The site on the flagellar export chaperone FliS from Acidobacteriota posed a mixed chemical problem: a binder had to cover leucine, alanine and tyrosine side chains on a helical surface while accommodating the charged residues among them, mostly glutamates. All structures and binding effects described here were computed, and none of the binders was made or assayed.

Target sequence: MAYTNSYLEHEVLGATRVELVKILYRSAIEAIAHARRHLKNGEIRERSRQISKAWDILAELNRSLDHMQAGELARSLCELYVYLQNRLLEANAAQSDEPLAEAELLLNTLAEAWNQLPDIDCTY

Starting minibinder: MSILSEFTQLFMEAFKEASRRISKAVKEAEKAMKDDDDDGDSDKKRKKAIKALAKALKELADAMKDIAKFVEDQ

Structure prediction before any mutation:
């Protein structure tokens, strides 16, 4: 699903490229945290909705890598995002928390990297 | 050579090493996931690969922090 154009247009108009990446990471981490809560509560439809949201955000992050000039990092992040997308699908299919916990940990760790760069474009 | 050019070179070198470690750890995690036979060795291998991946990402975060301090000090 293309996440709503109005949301992305609003955030893009008011944010730098690094700020957009930070917003996407935060949104994906929140979706995964919500999915973990819904899994614990047996709320299957909402769990699946949140997993799909996180999956779509990872796809958007992957598309944003086309602008990175550090090609090896872009390729490595692409591999990481695809790995996480597959773990999210596995969590949904197996109704399992472990892949969600893994994705939350890794995204939080990488978000710390972006949060150290207040004015640096991630494409360098 | 300007200070900005020096910074760019340091930035690219740090990212190259981090990229190598991330790619290696992701491939190890993918291999462990595909070998999802449920014996104790397979589970240990996956958890070890995830720990290595988290460590590589933290080293990237630390490198970015050092670079941000260098820029701030200019």
């Amino acid at each position: 699903m293309a996440y709503t154009n109005s949301y992305l247009e609003h955030e893009v108009l008011g944010a730098t490229r690094v700020e957009l990446v930070k917003i996407l990471y935060r949104s994906a981490i929140e979706a995964i945290a919500h999915a973990r809560r819904h899994l614990k509560n047996g709320e299957i439809r909402e769990r699946s909705r949140q997993i799909s949201k996180a999956w779509d955000i990872l796809a958007e992050l992957n598309r944003s890598l086309d602008h990175m000039q550090a090609g090896e990092l872009a390729r490595s992040l692409c591999e990481l995002y695809v790995y996480l997308q597959n773990r999210l699908l596995e969590a949904n299919a197996a109704q399992s928390d472990e892949p969600l916990a893994e994705a939350e940990l890794l995204l939080n760790t990488l978000a710390e990297a972006w949060n150290q760069l207040p004015d640096i474009d991630c494409t360098y | 050579m300007s200070i900005l050019s020096e910074f760019t070179q340091l930035f690219m070198e740090a990212f190259k090493e981090a990229s190598r470690r991330i790619s290696k750890a992701v491939k190890e995690a993918e291999k462990a996931m595909k070998d999802d036979d449920d014996d104790g060795d397979s589970d240990k291998k996956r958890k070890k690969a995830i720990k290595a991946l988290a460590k590589a990402l933290k080293e990237l975060a630390d490198a970015m922090k050092d670079i941000a301090k260098f820029v701030e000090d200019q």

The binder began with its first helix running from target Leu73 to Arg87 and its second from target Glu98 to Leu117. Each step made substitutions in the best design so far and was judged against it.

## Step 1: E30R

E30R was predicted to be neutral and was not kept. In the first helix, glutamate and arginine both rested against target Tyr83, suggesting that this contact depended little on charge.

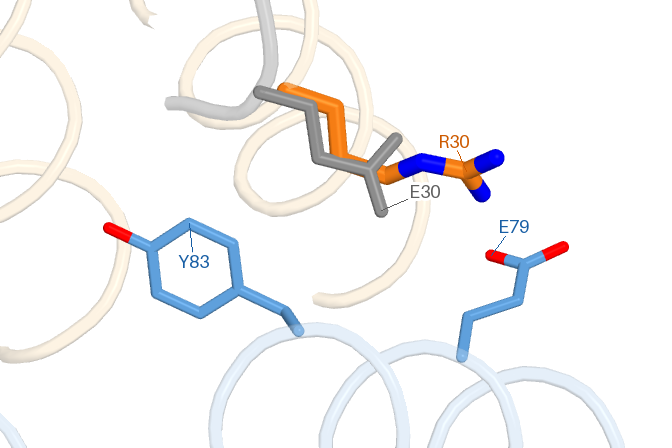
E30R is shown near target Glu79 and Tyr83, with the old side chain gray, the new one orange and target residues blue. Only one of the repeated predictions is pictured each time, with dashes for its possible hydrogen bonds; the text follows the consensus of the predictions, so the two can differ.

## Step 2: L57Y and L60I

Together, L57Y and L60I gave a poorer predicted binder. In the second helix, binder Leu57 had contacted target Leu106, Thr109 and Leu110, and binder Leu60 target Ala113. The variant could not be placed reliably, and neither substitution could be blamed alone.

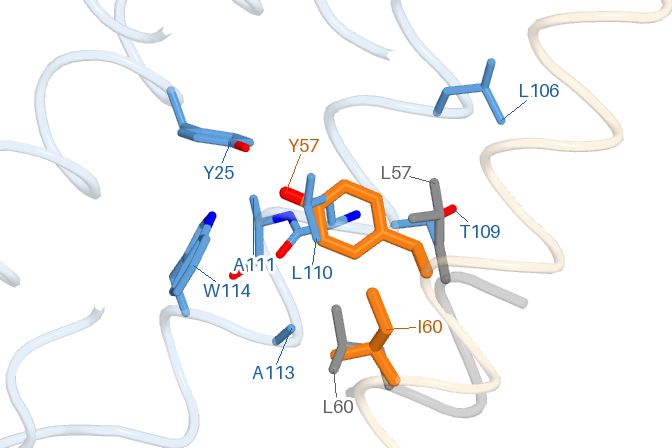
L57Y and L60I are overlaid on the earlier design's pose, near target Leu106, Thr109, Leu110 and Ala113.

## Step 3: S23Q

S23Q came out behind in the prediction. Binder Ser23, in the first helix, had hydrogen-bonded to target Ser76 and Glu79. Glutamine may have been too long for that spacing, although the variant's position was uncertain.

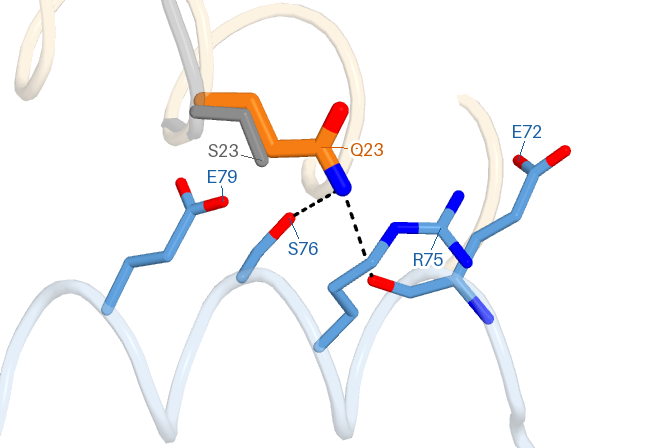
S23Q is shown with target Ser76 and Glu79.

## Step 4: K16D

K16D was predicted to be beneficial and was carried forward. On the first helix, Lys16 had only grazed target Glu72, and aspartate made no consistent contact. Elsewhere, binder Met33 gained packing against target Tyr83, and binder Leu53 against target Leu80. The contacts at position 16 did not explain the improvement.

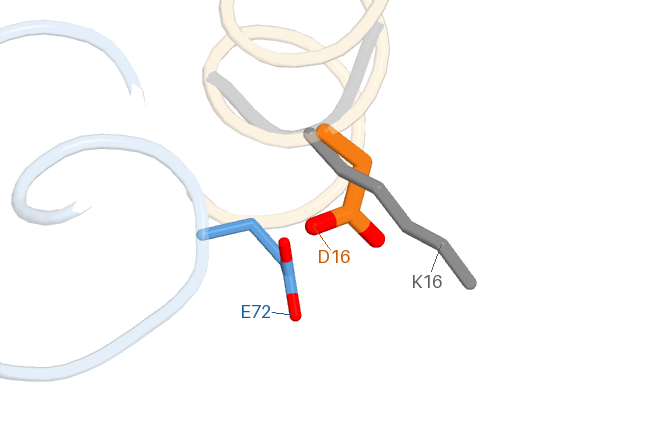
K16D is shown with target Glu72.

## Step 5: L53M

L53M yielded a poorer predicted binder. Binder Leu53, in the second helix, had touched target Leu80 and Leu106, and no dependable arrangement emerged with methionine. Both are hydrophobic, so leucine's branched shape may have mattered.

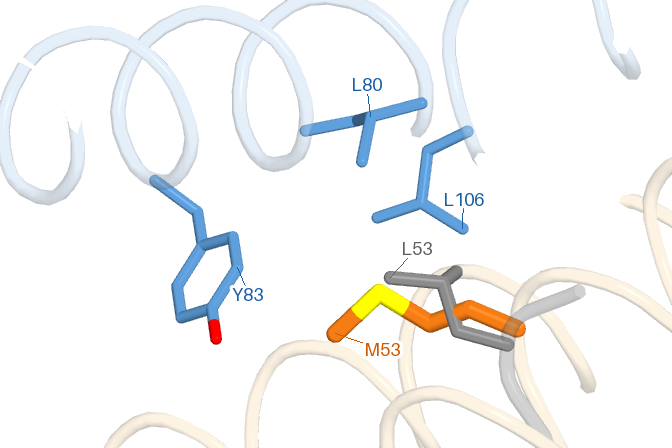
L53M is shown with target Leu80, Tyr83 and Leu106.

## Step 6: M33Y and L60Y

The pair M33Y and L60Y fell far behind in the prediction. Binder Met33 had lain against target Tyr83 and Arg87, and binder Leu60, in this design, against target Leu73. The new rings may have crowded the interface, but their positions were unresolved and their effects inseparable.

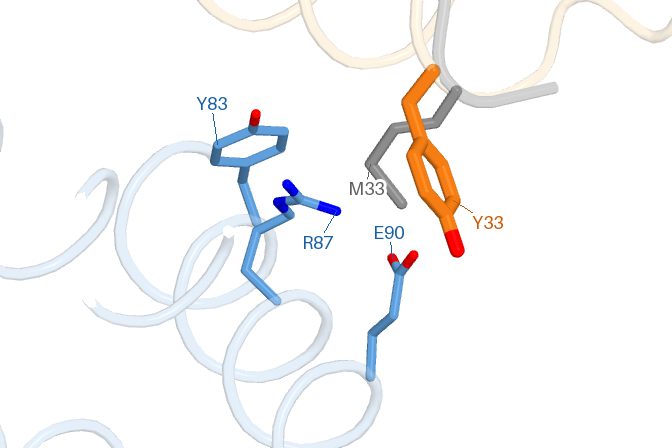
M33Y is shown with target Tyr83, Arg87 and Glu90.

## Step 7: L57M

L57M was predicted to be strongly deleterious. Binder Leu57 had nestled among target Leu80, Leu106, Thr109 and Leu110. As with the earlier pair containing tyrosine here, no reliable complex emerged, suggesting that this patch suited leucine's particular shape.

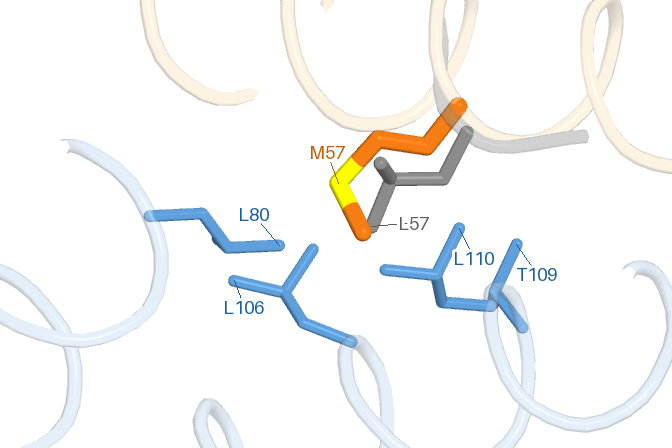
L57M is shown with target Leu80, Leu106, Thr109 and Leu110.

## Step 8: A29D and A61V

Combining A29D with A61V made a much poorer predicted binder, whose placement was uncertain. Binder Ala29 had met target Tyr83, and binder Ala61 target Glu112 and Ala113. A carboxylate pressed against a ring could have been costly, as could valine's branching close to the helix backbone.

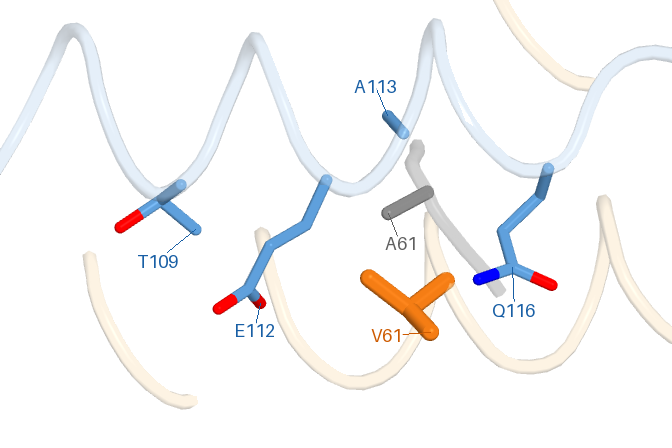
A61V is shown with target Glu112 and Ala113.

## Step 9: R46H

R46H came out far ahead in the prediction and was retained. On the second helix, Arg46 had formed salt bridges with target Glu98 and Glu102, but sat near the positive charge of target Arg87. Histidine hydrogen-bonded to target Glu102 instead. Being shorter and mostly uncharged, it plausibly relieved repulsion while preserving a polar contact. The gain came despite the loss of those salt bridges and another between binder Lys27 and target Glu79.

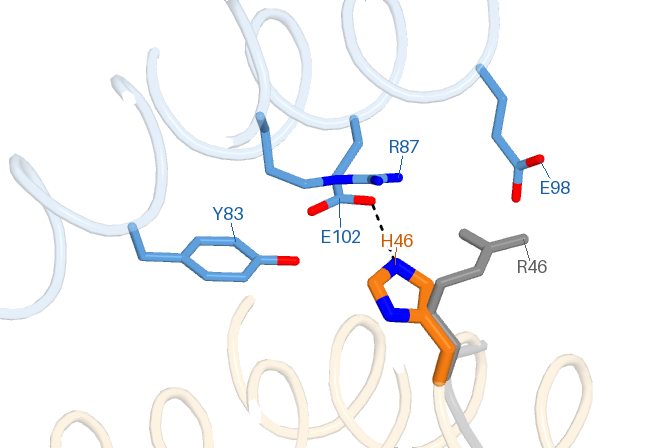
R46H is shown with target Tyr83, Arg87, Glu98 and Glu102.

## Step 10: L4R and A61K

L4R with A61K produced a better predicted binder, and both were kept. Binder Lys61 preserved alanine's contacts with target Glu112 and Ala113, reached target Gln116 and formed a salt bridge to Glu112. Binder Arg4 brushed target Tyr7, whereas leucine had lacked a steady partner. Binder Thr8, Phe15 and Lys58 also gained contacts with target Glu11, Val12 and Thr109, respectively. The salt bridge was a plausible contributor, but neither substitution was examined alone.

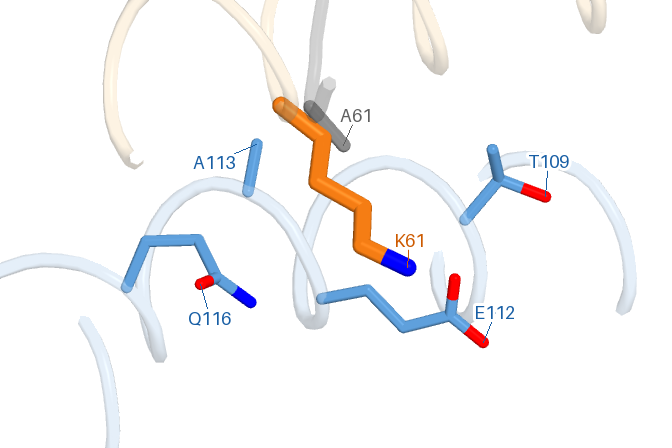
A61K is shown with target Glu112, Ala113 and Gln116.

## Step 11: E28K and I50L

E28K and I50L were jointly predicted to be deleterious. Binder position 28 had no stable target contact with either residue. Binder Ile50 had spanned target Tyr83, Glu102 and Leu106, whereas leucine held only Glu102, and binder Thr8 and Lys58 lost their contacts. Reduced packing was a likely cause, though the charge reversal could have contributed.

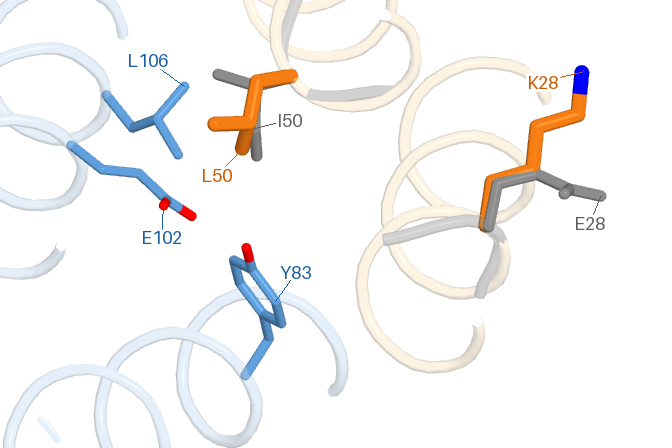
I50L and E28K are shown with target Tyr83, Glu102 and Leu106.

## Step 12: A29L

With A29L, the design came out behind in the prediction. Leucine still touched target Tyr83, but binder Val26 and Glu30 lost that ring, and binder Met33 lost target Arg87. The larger side chain apparently displaced its neighbors on the first helix.

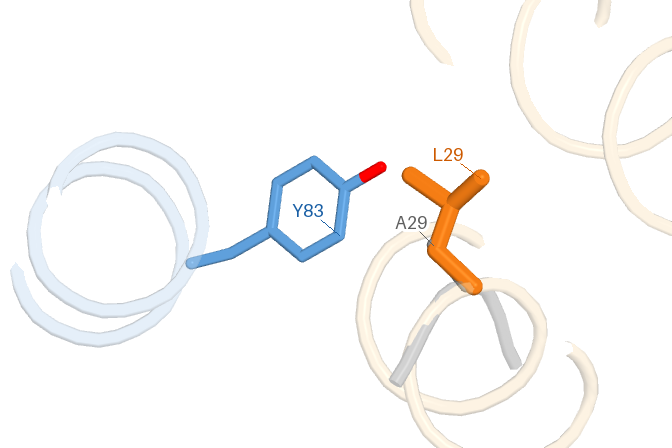
A29L is shown with target Tyr83.

## Step 13: M64I

The M64I variant was a poorer predicted binder. Like methionine, isoleucine reached from the second helix to target Ala113, Trp114 and Leu117. Hydrogen bonds appeared elsewhere, to target Ser76 and Gln116, but binder Thr8, Lys58 and Leu60 lost packing contacts. The stiffer side chain may have shifted how the helices sat.

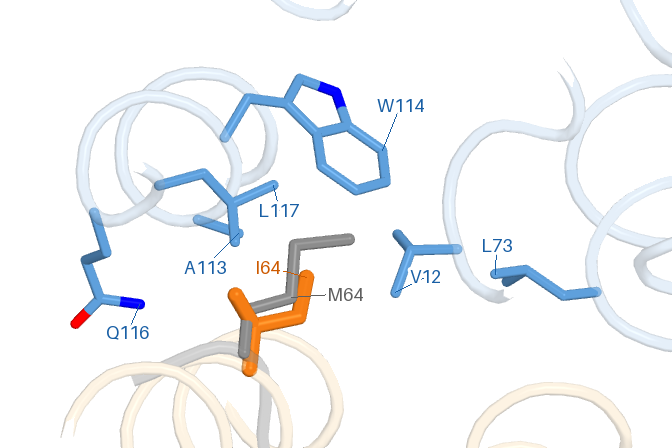
M64I is shown with target Ala113, Trp114 and Leu117.

## Step 14: K27R and M33L

K27R plus M33L came out about level in the prediction and was not adopted. Binder Arg27 skimmed target Glu79, where lysine had made no lasting contact, and binder Leu33 reproduced methionine's packing against target Tyr83 and Arg87. New hydrogen bonds to target Ser76 may have offset lost contacts with target Leu8 and Glu11.

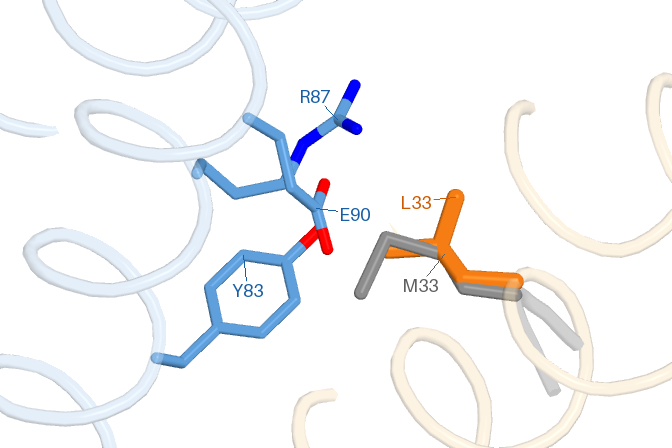
M33L is shown with target Tyr83, Arg87 and Glu90.

## Step 15: F15H and A68V

F15H together with A68V was predicted to be highly deleterious. Binder Phe15 had leaned on target Val12, while binder Ala68 lay at the fringe of target Gln116 and Pro118. The variant had no trustworthy placement, so added polarity at position 15 and added bulk at 68 both remained possible causes.

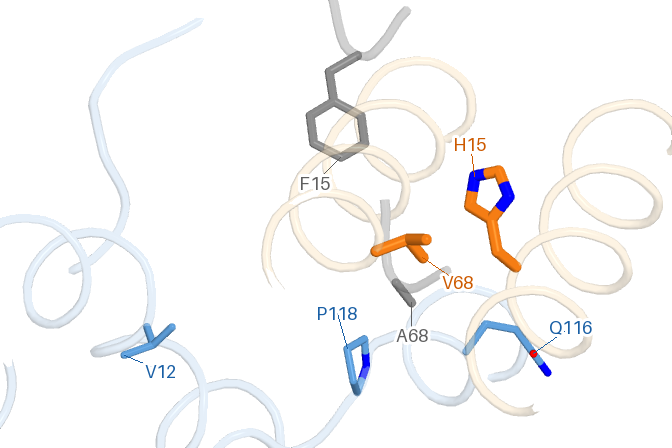
A68V and F15H are shown with target Val12, Gln116 and Pro118.

## Step 16: V26Y

V26Y resulted in a far poorer predicted binder. Binder Val26 had fitted against target Glu79, Leu80 and Tyr83, and tyrosine lost Leu80. Along the same helix, binder Ser19 gained a backbone hydrogen bond to target Ser76, but binder Ser23 lost its bond to target Glu79, and binder Thr8 and Phe15 lost their packing. The ring was probably too large for this space.

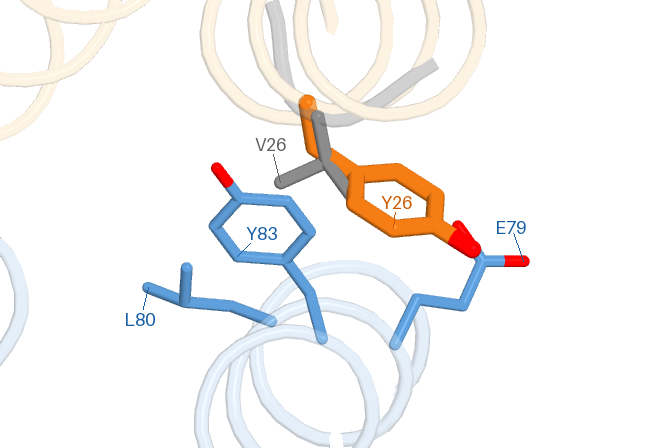
V26Y is shown with target Glu79, Leu80 and Tyr83.

## The resulting design and the target's preferences

The best design overall came from step 10. It carried L4R, K16D, R46H and A61K, had a confidently modelled interface and was a far better predicted binder than the starting design.

Final sequence: MSIRSEFTQLFMEAFDEASRRISKAVKEAEKAMKDDDDDGDSDKKHKKAIKALAKALKELKDAMKDIAKFVEDQ

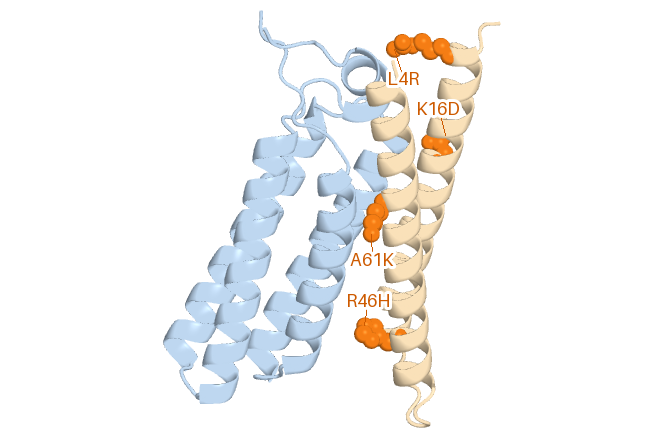
The final complex is shown with the target pale blue, the binder pale orange and the substituted side chains as orange spheres.

The predictions favored a closely fitted aliphatic core, with binder Val26, Ile50, Leu53 and Leu57 covering target Leu80, Tyr83, Leu106 and Leu110. Binder Leu60 and Met64 extended it over target Ala113, and binder Phe15 covered target Val12. Small side chains suited binder positions 23 and 29, with serine bonding to target Glu79 and alanine lying against target Tyr83. Binder position 30 accepted either charge, and position 33 accepted leucine within a paired substitution.

Among polar contacts, the predictions most clearly favored histidine at binder position 46, which in the final model hydrogen-bonded to target Tyr83 and Glu102. They also favored binder Asp16, which ended up against target Glu72, and binder Lys61 beside target Glu112, assessed only together with binder Arg4. They argued against a positive charge near target Arg87, added bulk at binder positions 23, 26 and 29, and even the conservative hydrophobic exchanges tried in the core.